Mutating a nanobody against a lactococcin 972 family bacteriocin

The target was a lactococcin 972 family bacteriocin from Mycobacteriales, possibly a single domain of it: MGAVGVAAAAIVNVDGGTWNYGVSSSKVWSYYQHHQKEHRASVSNGDGNYQDSWWKAPGVEARAETYATWSGNKSYYDVR

The starting nanobody, numbered sequentially like the target, was: QVQLQESGGGLVQAGGSLRLSCAASGRTEGIYRMGWYRQAPGKERELVATIDKDGRITYADSVRGRFTIARDNAKNTVYLQMNSLNPEDTAVYYCNAITFDRYGRSAEFYWGQGTQVTVSS

Folding the sequences together gives this model.
């Protein structure tokens, strides 16, 4: 993605980790980092495409992304 | 689940003003952030302004001081007051919303259909 790409995006601290999520013209993404607990990130789009990082060990950033559709884009994280 | 309805676009002379509105309907209780983006012909969509649930506001540098975003929580509506318009502001303006689920572990993204703003010299 070029530097001029525009995203409806956020980085927030939730459940003890840091969640970087968003959508641009080309992709929907979910990146989640937790330093104490196993964690996971996933995304889905309006075409039913689903991508899942699966569970990551503490300190390993979980990353999921897929192509964006006009509607139906979702980002997820989980902690256990 | 959330529908966004934009209004207020149109043709205006340089130096003029317009006010855009975006009304959210449906399951609006989860809305975390709303905002405005714009796309000029041949360019990528770019951020204009956002306002989140806590009232935090962000503006693109190109509009700071000229545009104001505001939200009416009772109506789930955001407004973009655009002053001192110039031809480079010509674009389709899109409303955007980000919703969280009840536990804050997922986000969904919504866009409006867009409203055209044309600024003539």
């Amino acid at each position: 993605m070029g530097a001029v790409g525009v995203a409806a995006a956020a980085i927030v601290n939730v459940d003890g980790g840091t969640w970087n999520y968003g959508v641009s013209s080309s992709k929907v993404w979910s990146y989640y980092q937790h330093h104490q607990k196993e964690h996971r990130a996933s995304v889905s789009n309006g075409d039913g495409n689903y991508q899942d990082s699966w569970w990551k060990a503490p300190g390993v950033e979980a990353r999921a992304e897929t192509y964006a559709t006009w509607s139906g884009n979702k980002s997820y994280y989980d902690v256990r | 689940q959330v529908q966004l309805q934009e209004s207020g676009g149109g043709l205006v002379q340089a130096g003029g003003s317009l006010r855009l509105s975006c009304a959210a309907s449906g399951r609006t209780e989860g809305i975390y952030r709303m905002g405005w983006y714009r796309q000029a012909p041949g360019k990528e969509r770019e951020l204009v302004a956002t306002i989140d649930k806590d009232g935090r506001i962000t503006y693109a540098d190109s509009v700071r001081g000229r545009f104001t975003i505001a939200r009416d929580n009772a109506k789930n509506t955001v407004y973009l007051q655009m002053n001192s318009l110039n031809p480079e502001d010509t674009a389709v303006y899109y409303c955007n919303a980000i919703t969280f689920d009840r536990y804050g572990r997922s986000a969904e993204f919504y866009w409006g259909q867009g409203t055209q703003v044309t600024v003539s010299s």

All structures and outcomes here were computed, and none was measured in an assay.

The first trial made F109->D in the binder's CDR3 loop. F109 had rested against target residues Y21, G22, V23, V28 and N73, with a backbone hydrogen bond to N73. The mutation greatly hurt predicted binding, and no reliable complex emerged. A charged carboxylate was probably a poor fit for this largely nonpolar patch.

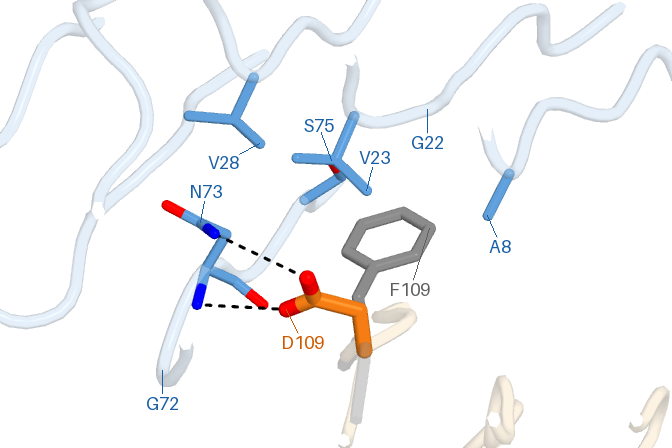
F109->D near target G22, V23, V28 and N73, with the old side chain gray, the new one orange and target residues blue. Each close-up shows one of several predicted models, with close polar atoms joined by dashes; the text follows the consensus of the predictions, so the two can differ.

Trial 2 replaced the same ring through F109->L. Upon this mutation, the complex was predicted to form less readily than with the starting design. Leucine kept target G22, V23 and N73 but lost Y21 and V28, and binder R102 gained a salt bridge to target D15. The smaller side chain apparently filled the patch less well.

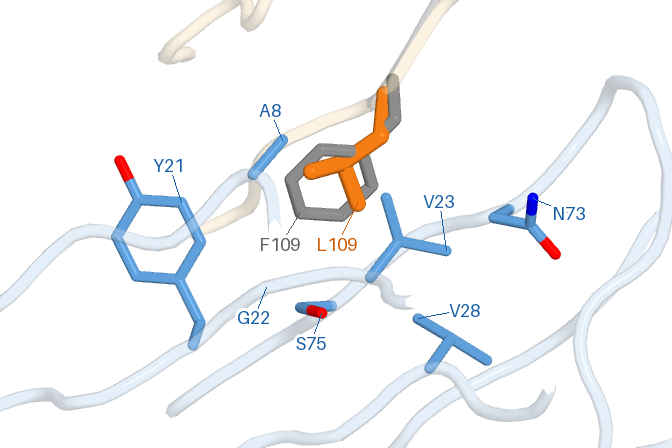
F109->L near target Y21, G22, V23, V28 and N73.

Trial 3 combined R33->T in CDR1 with T99->S in CDR3. R33 had hydrogen-bonded to the backbone of target A9, while T99 had no stable contact. With both in place, predicted binding was stronger than for the starting design, and this became the best design so far. Neither new residue held a contact, although binder F100 shifted from target Y21 to W19. The contacts did not explain the gain, and neither mutation could be credited alone.

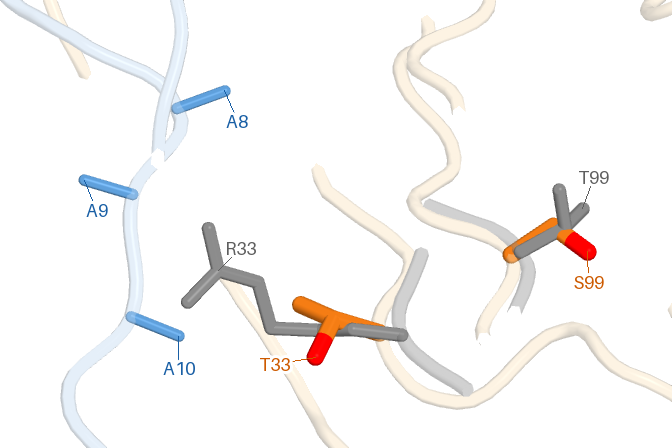
R33->T and T99->S near target A8, A9 and A10.

Trial 4 made F109->Q, again removing the ring beside target Y21, V23 and V28. The change was predicted to be strongly destabilizing for binding. Glutamine retained only target V23 and N73, and binder framework residue Y37 lost its hold on target A7 and A8. A polar amide seemed unable to stand in for the ring.

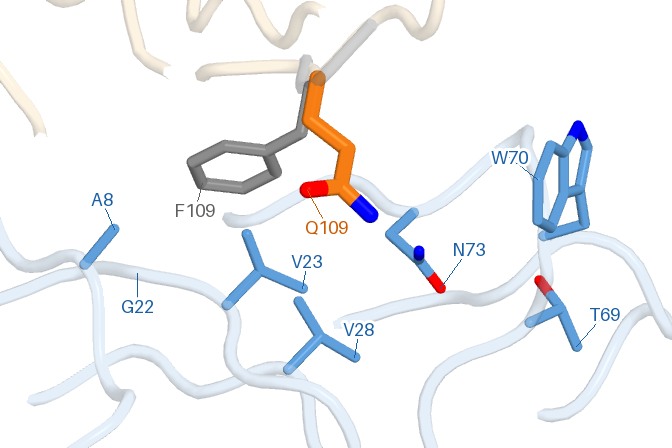
F109->Q near target A8, V23, V28 and N73.

Trial 5 made S106->D in CDR3, where serine had lain against target Y76. Against the best design so far, this variant lost on predicted affinity. Aspartate kept Y76 and also reached target K74, but formed no salt bridge with it. The contacts left the loss unexplained.

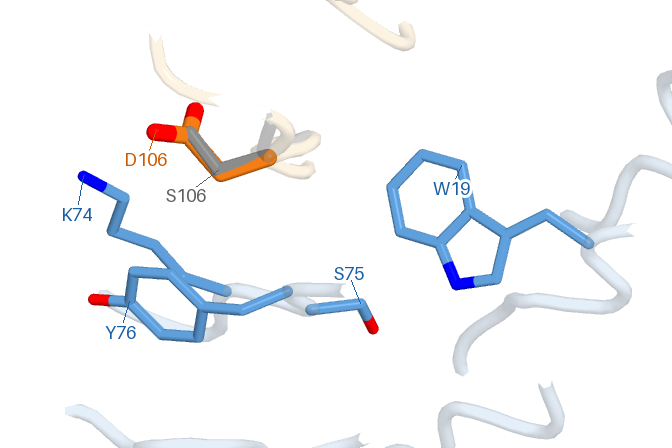
S106->D near target K74, S75 and Y76.

Trial 6, F109->G, removed the side chain that covered the target patch around V23. The resulting binder was predicted to be much weaker than the best design so far. At this position only the backbone hydrogen bond to target N73 survived, suggesting that backbone pairing could not make up for the missing side chain.

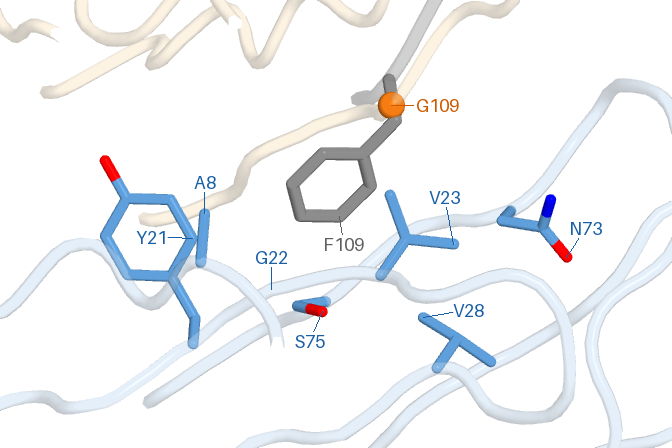
F109->G near target Y21, V23, V28 and N73.

Trial 7 made A107->L in CDR3. The alanine had sat against target W19 and Y21, its backbone hydrogen-bonded to target S75. The mutation severely hurt predicted binding, leaving no dependable model of the complex. There was probably too little room for leucine beside the aromatic rings.

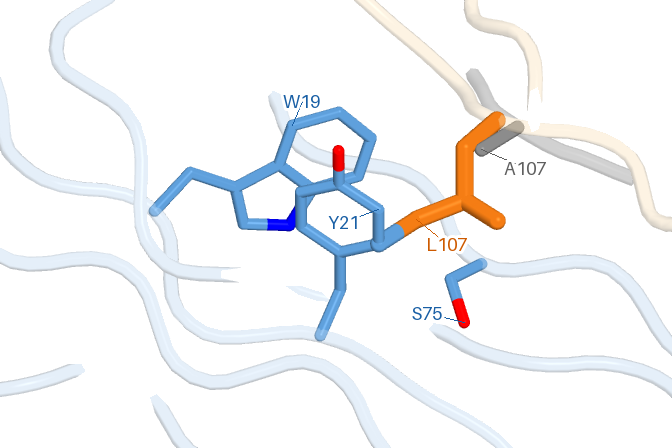
A107->L near target W19, Y21 and S75.

Trial 8 made R105->W in CDR3. The arginine had formed salt bridges with target D15 and D78, packed and paired backbones with Y77, and hydrogen-bonded to the backbone of V79. Upon mutation, the complex was predicted to form far less readily. Tryptophan preserved the Y77 contacts but none of the others, which pointed to arginine's charged, hydrogen-bonding tip as the important part.

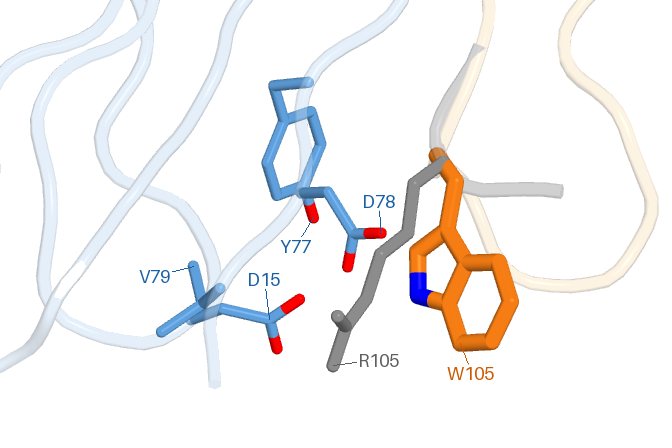
R105->W near target D15, Y77, D78 and V79.

Trial 9 paired R105->F with F109->W, altering both the partner of target D15 and D78 and the ring beside target V23. With these in place, predicted binding was far weaker than for the best design so far, and the binder found no convincing placement. The lost charge might have been enough, so tryptophan at 109 could not be judged separately.

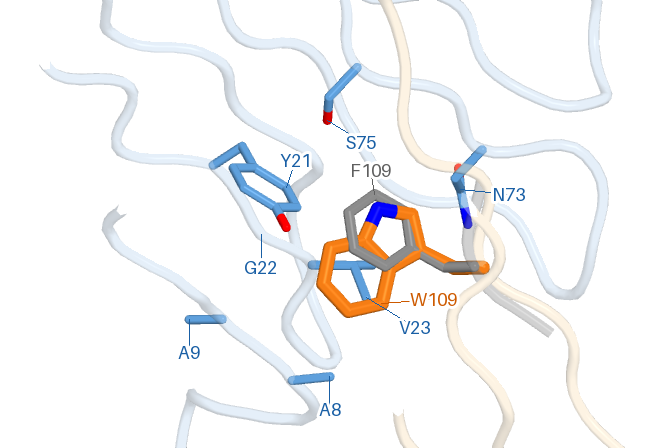
F109->W near target Y21, G22, V23 and N73.

Trial 10 made R105->V, again replacing the arginine that bridged target D15 and D78. The change was predicted to be strongly destabilizing, and no trustworthy complex was obtained. Valine, short and uncharged, presumably offered nothing to either aspartate.

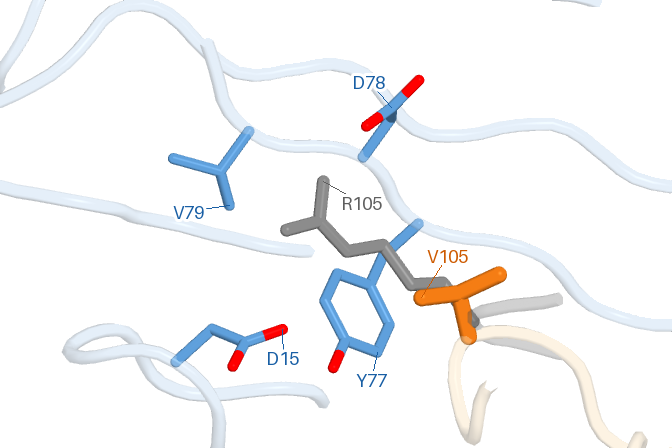
R105->V near target D15, Y77, D78 and V79.

Trial 11 combined F100->R and F109->A in CDR3. F100 had leaned on target W19, and F109 on the patch around target V23. Against the best design so far, the variant lost heavily on predicted affinity. R100 lay against target Y21, while A109 kept only V23 and the backbone bond to N73. The result resembled other truncations at 109, although the mutations' effects could not be separated.

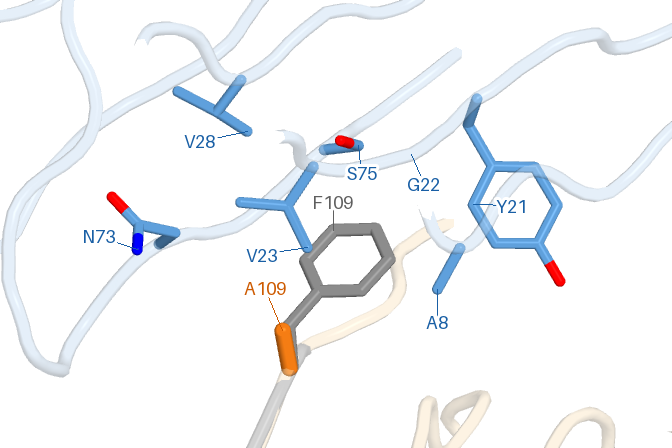
F109->A near target Y21, V23, V28 and N73.

Trial 12 joined A107->E with F109->L, changing neighboring residues that both touched target Y21. This binder was predicted to be much weaker than the best design so far and had no reliable bound position. Leucine at 109 had cost less by itself in an earlier background, so the larger, charged residue at 107 probably added to the damage.

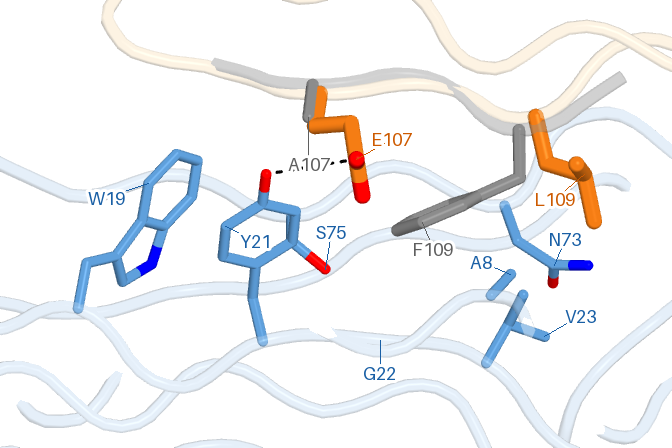
A107->E and F109->L near target W19, Y21, V23 and S75.

Trial 13 made I98->L in CDR3, where isoleucine had packed against target A8. The mutation hurt predicted binding. Leucine left A8 for target Y21, and binder Y37 gained a hydrogen bond to the A8 backbone. Since the two side chains are isomers, branching probably mattered more than size.

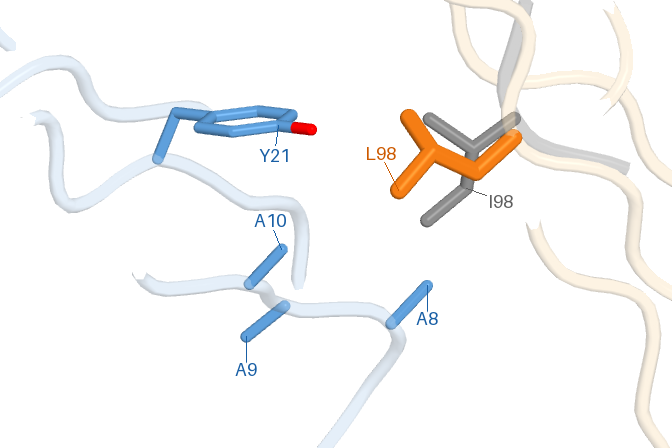
I98->L near target A8 and Y21.

Trial 14 combined R102->K with R105->F. Binder R102 had only grazed target V14 and D15, whereas R105 formed the salt bridges to D15 and D78. Upon these mutations, the complex was predicted to form far less readily. K102 made no lasting contact, and F105 kept only the interactions with target Y77. The lost salt bridges were the likeliest cause, though R102->K was never tested alone.

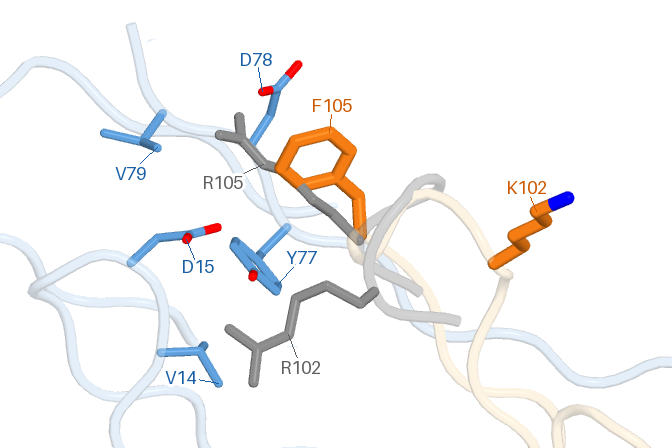
R102->K and R105->F near target V14, D15, Y77 and D78.

Trial 15 made F100->L, replacing the ring that rested on target W19. With leucine in place, predicted binding was stronger, and this variant, still carrying R33->T and T99->S, became the best design so far. L100 merely brushed target Y21, and binder R105 lost its hydrogen bond to target V79. The contacts did not account for the gain, though a smaller side chain may have let the loop settle more easily.

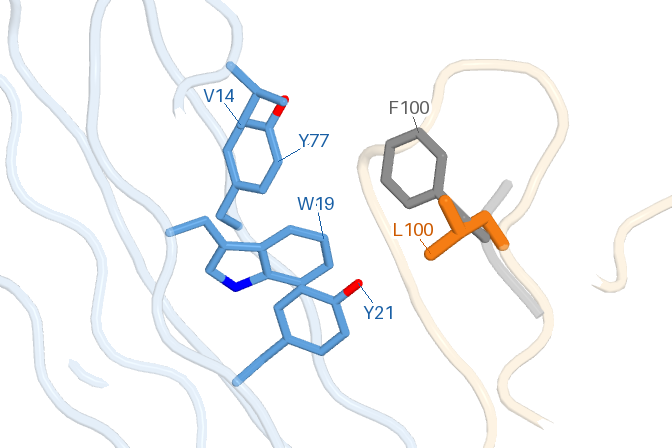
F100->L near target V14, W19, Y21 and Y77.

Trial 16 made S106->G, removing the side chain that met target Y76. The change was predicted to be destabilizing for binding. Glycine only skimmed target W19, S75 and Y76, although binder R105 regained its bond to target V79. Reduced packing and a more flexible backbone may both have contributed.

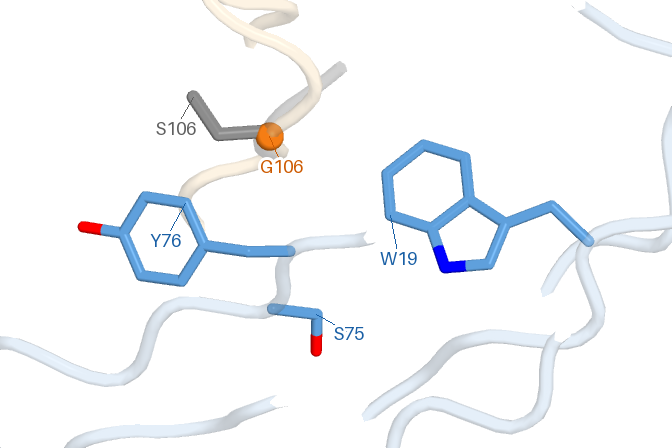
S106->G near target W19, S75 and Y76.

Trial 17 made L100->D, where leucine had lightly touched target Y21. Against the best design so far, the variant lost on predicted affinity. Aspartate held no contact, binder Y37 lost target V6, and binder I98 lost target A8. Position 100 seemed to prefer a nonpolar side chain despite its slight contact.

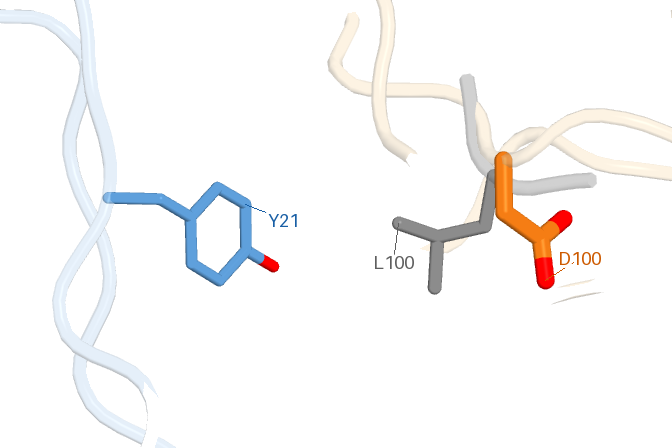
L100->D near target Y21.

Trial 18 combined L100->V with A107->P. Both original residues had touched target Y21, and A107 had also paired backbones with target S75. This binder was predicted to be much weaker than the best design so far, with no credible complex. Proline lacks a backbone amide hydrogen and may have disrupted that pairing, but the valine's share remained unknown.

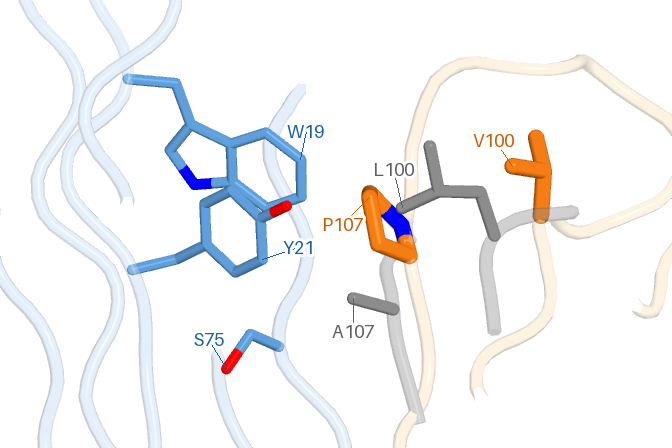
L100->V and A107->P near target W19, Y21 and S75.

The best design overall came from trial 15 and carried R33->T, T99->S and F100->L. It was predicted to bind better than the starting design, with moderate confidence in its modelled interface. Its sequence was: QVQLQESGGGLVQAGGSLRLSCAASGRTEGIYTMGWYRQAPGKERELVATIDKDGRITYADSVRGRFTIARDNAKNTVYLQMNSLNPEDTAVYYCNAISLDRYGRSAEFYWGQGTQVTVSS

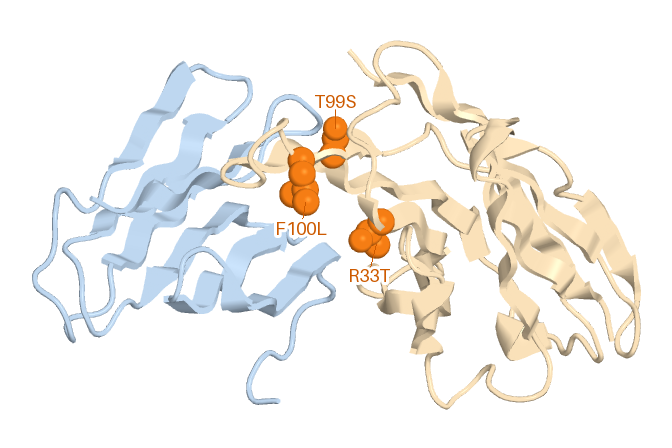
The whole final complex, with the target pale blue, the binder pale orange and side chains that differ from the start as orange spheres.

The predictions favored a CDR3 whose backbone paired, through residues 105, 107 and 109, with target Y77, S75 and N73. Along that stretch, they favored arginine at 105 for target D15 and D78, serine at 106 against Y76, a small alanine at 107 beside Y21, and phenylalanine at 109 over Y21, G22, V23 and V28. Nearby, isoleucine at 98 suited target A8, and leucine at 100 did better than phenylalanine or aspartate. Binder E108 against target K74, and framework residues Y37, R45, E46, Y94 and W111 around target V6, A7, A8 and W70, completed the interface but were never varied. The changes to avoid, by these predictions, were removing the charge at 105, enlarging 107, and making 109 smaller or polar.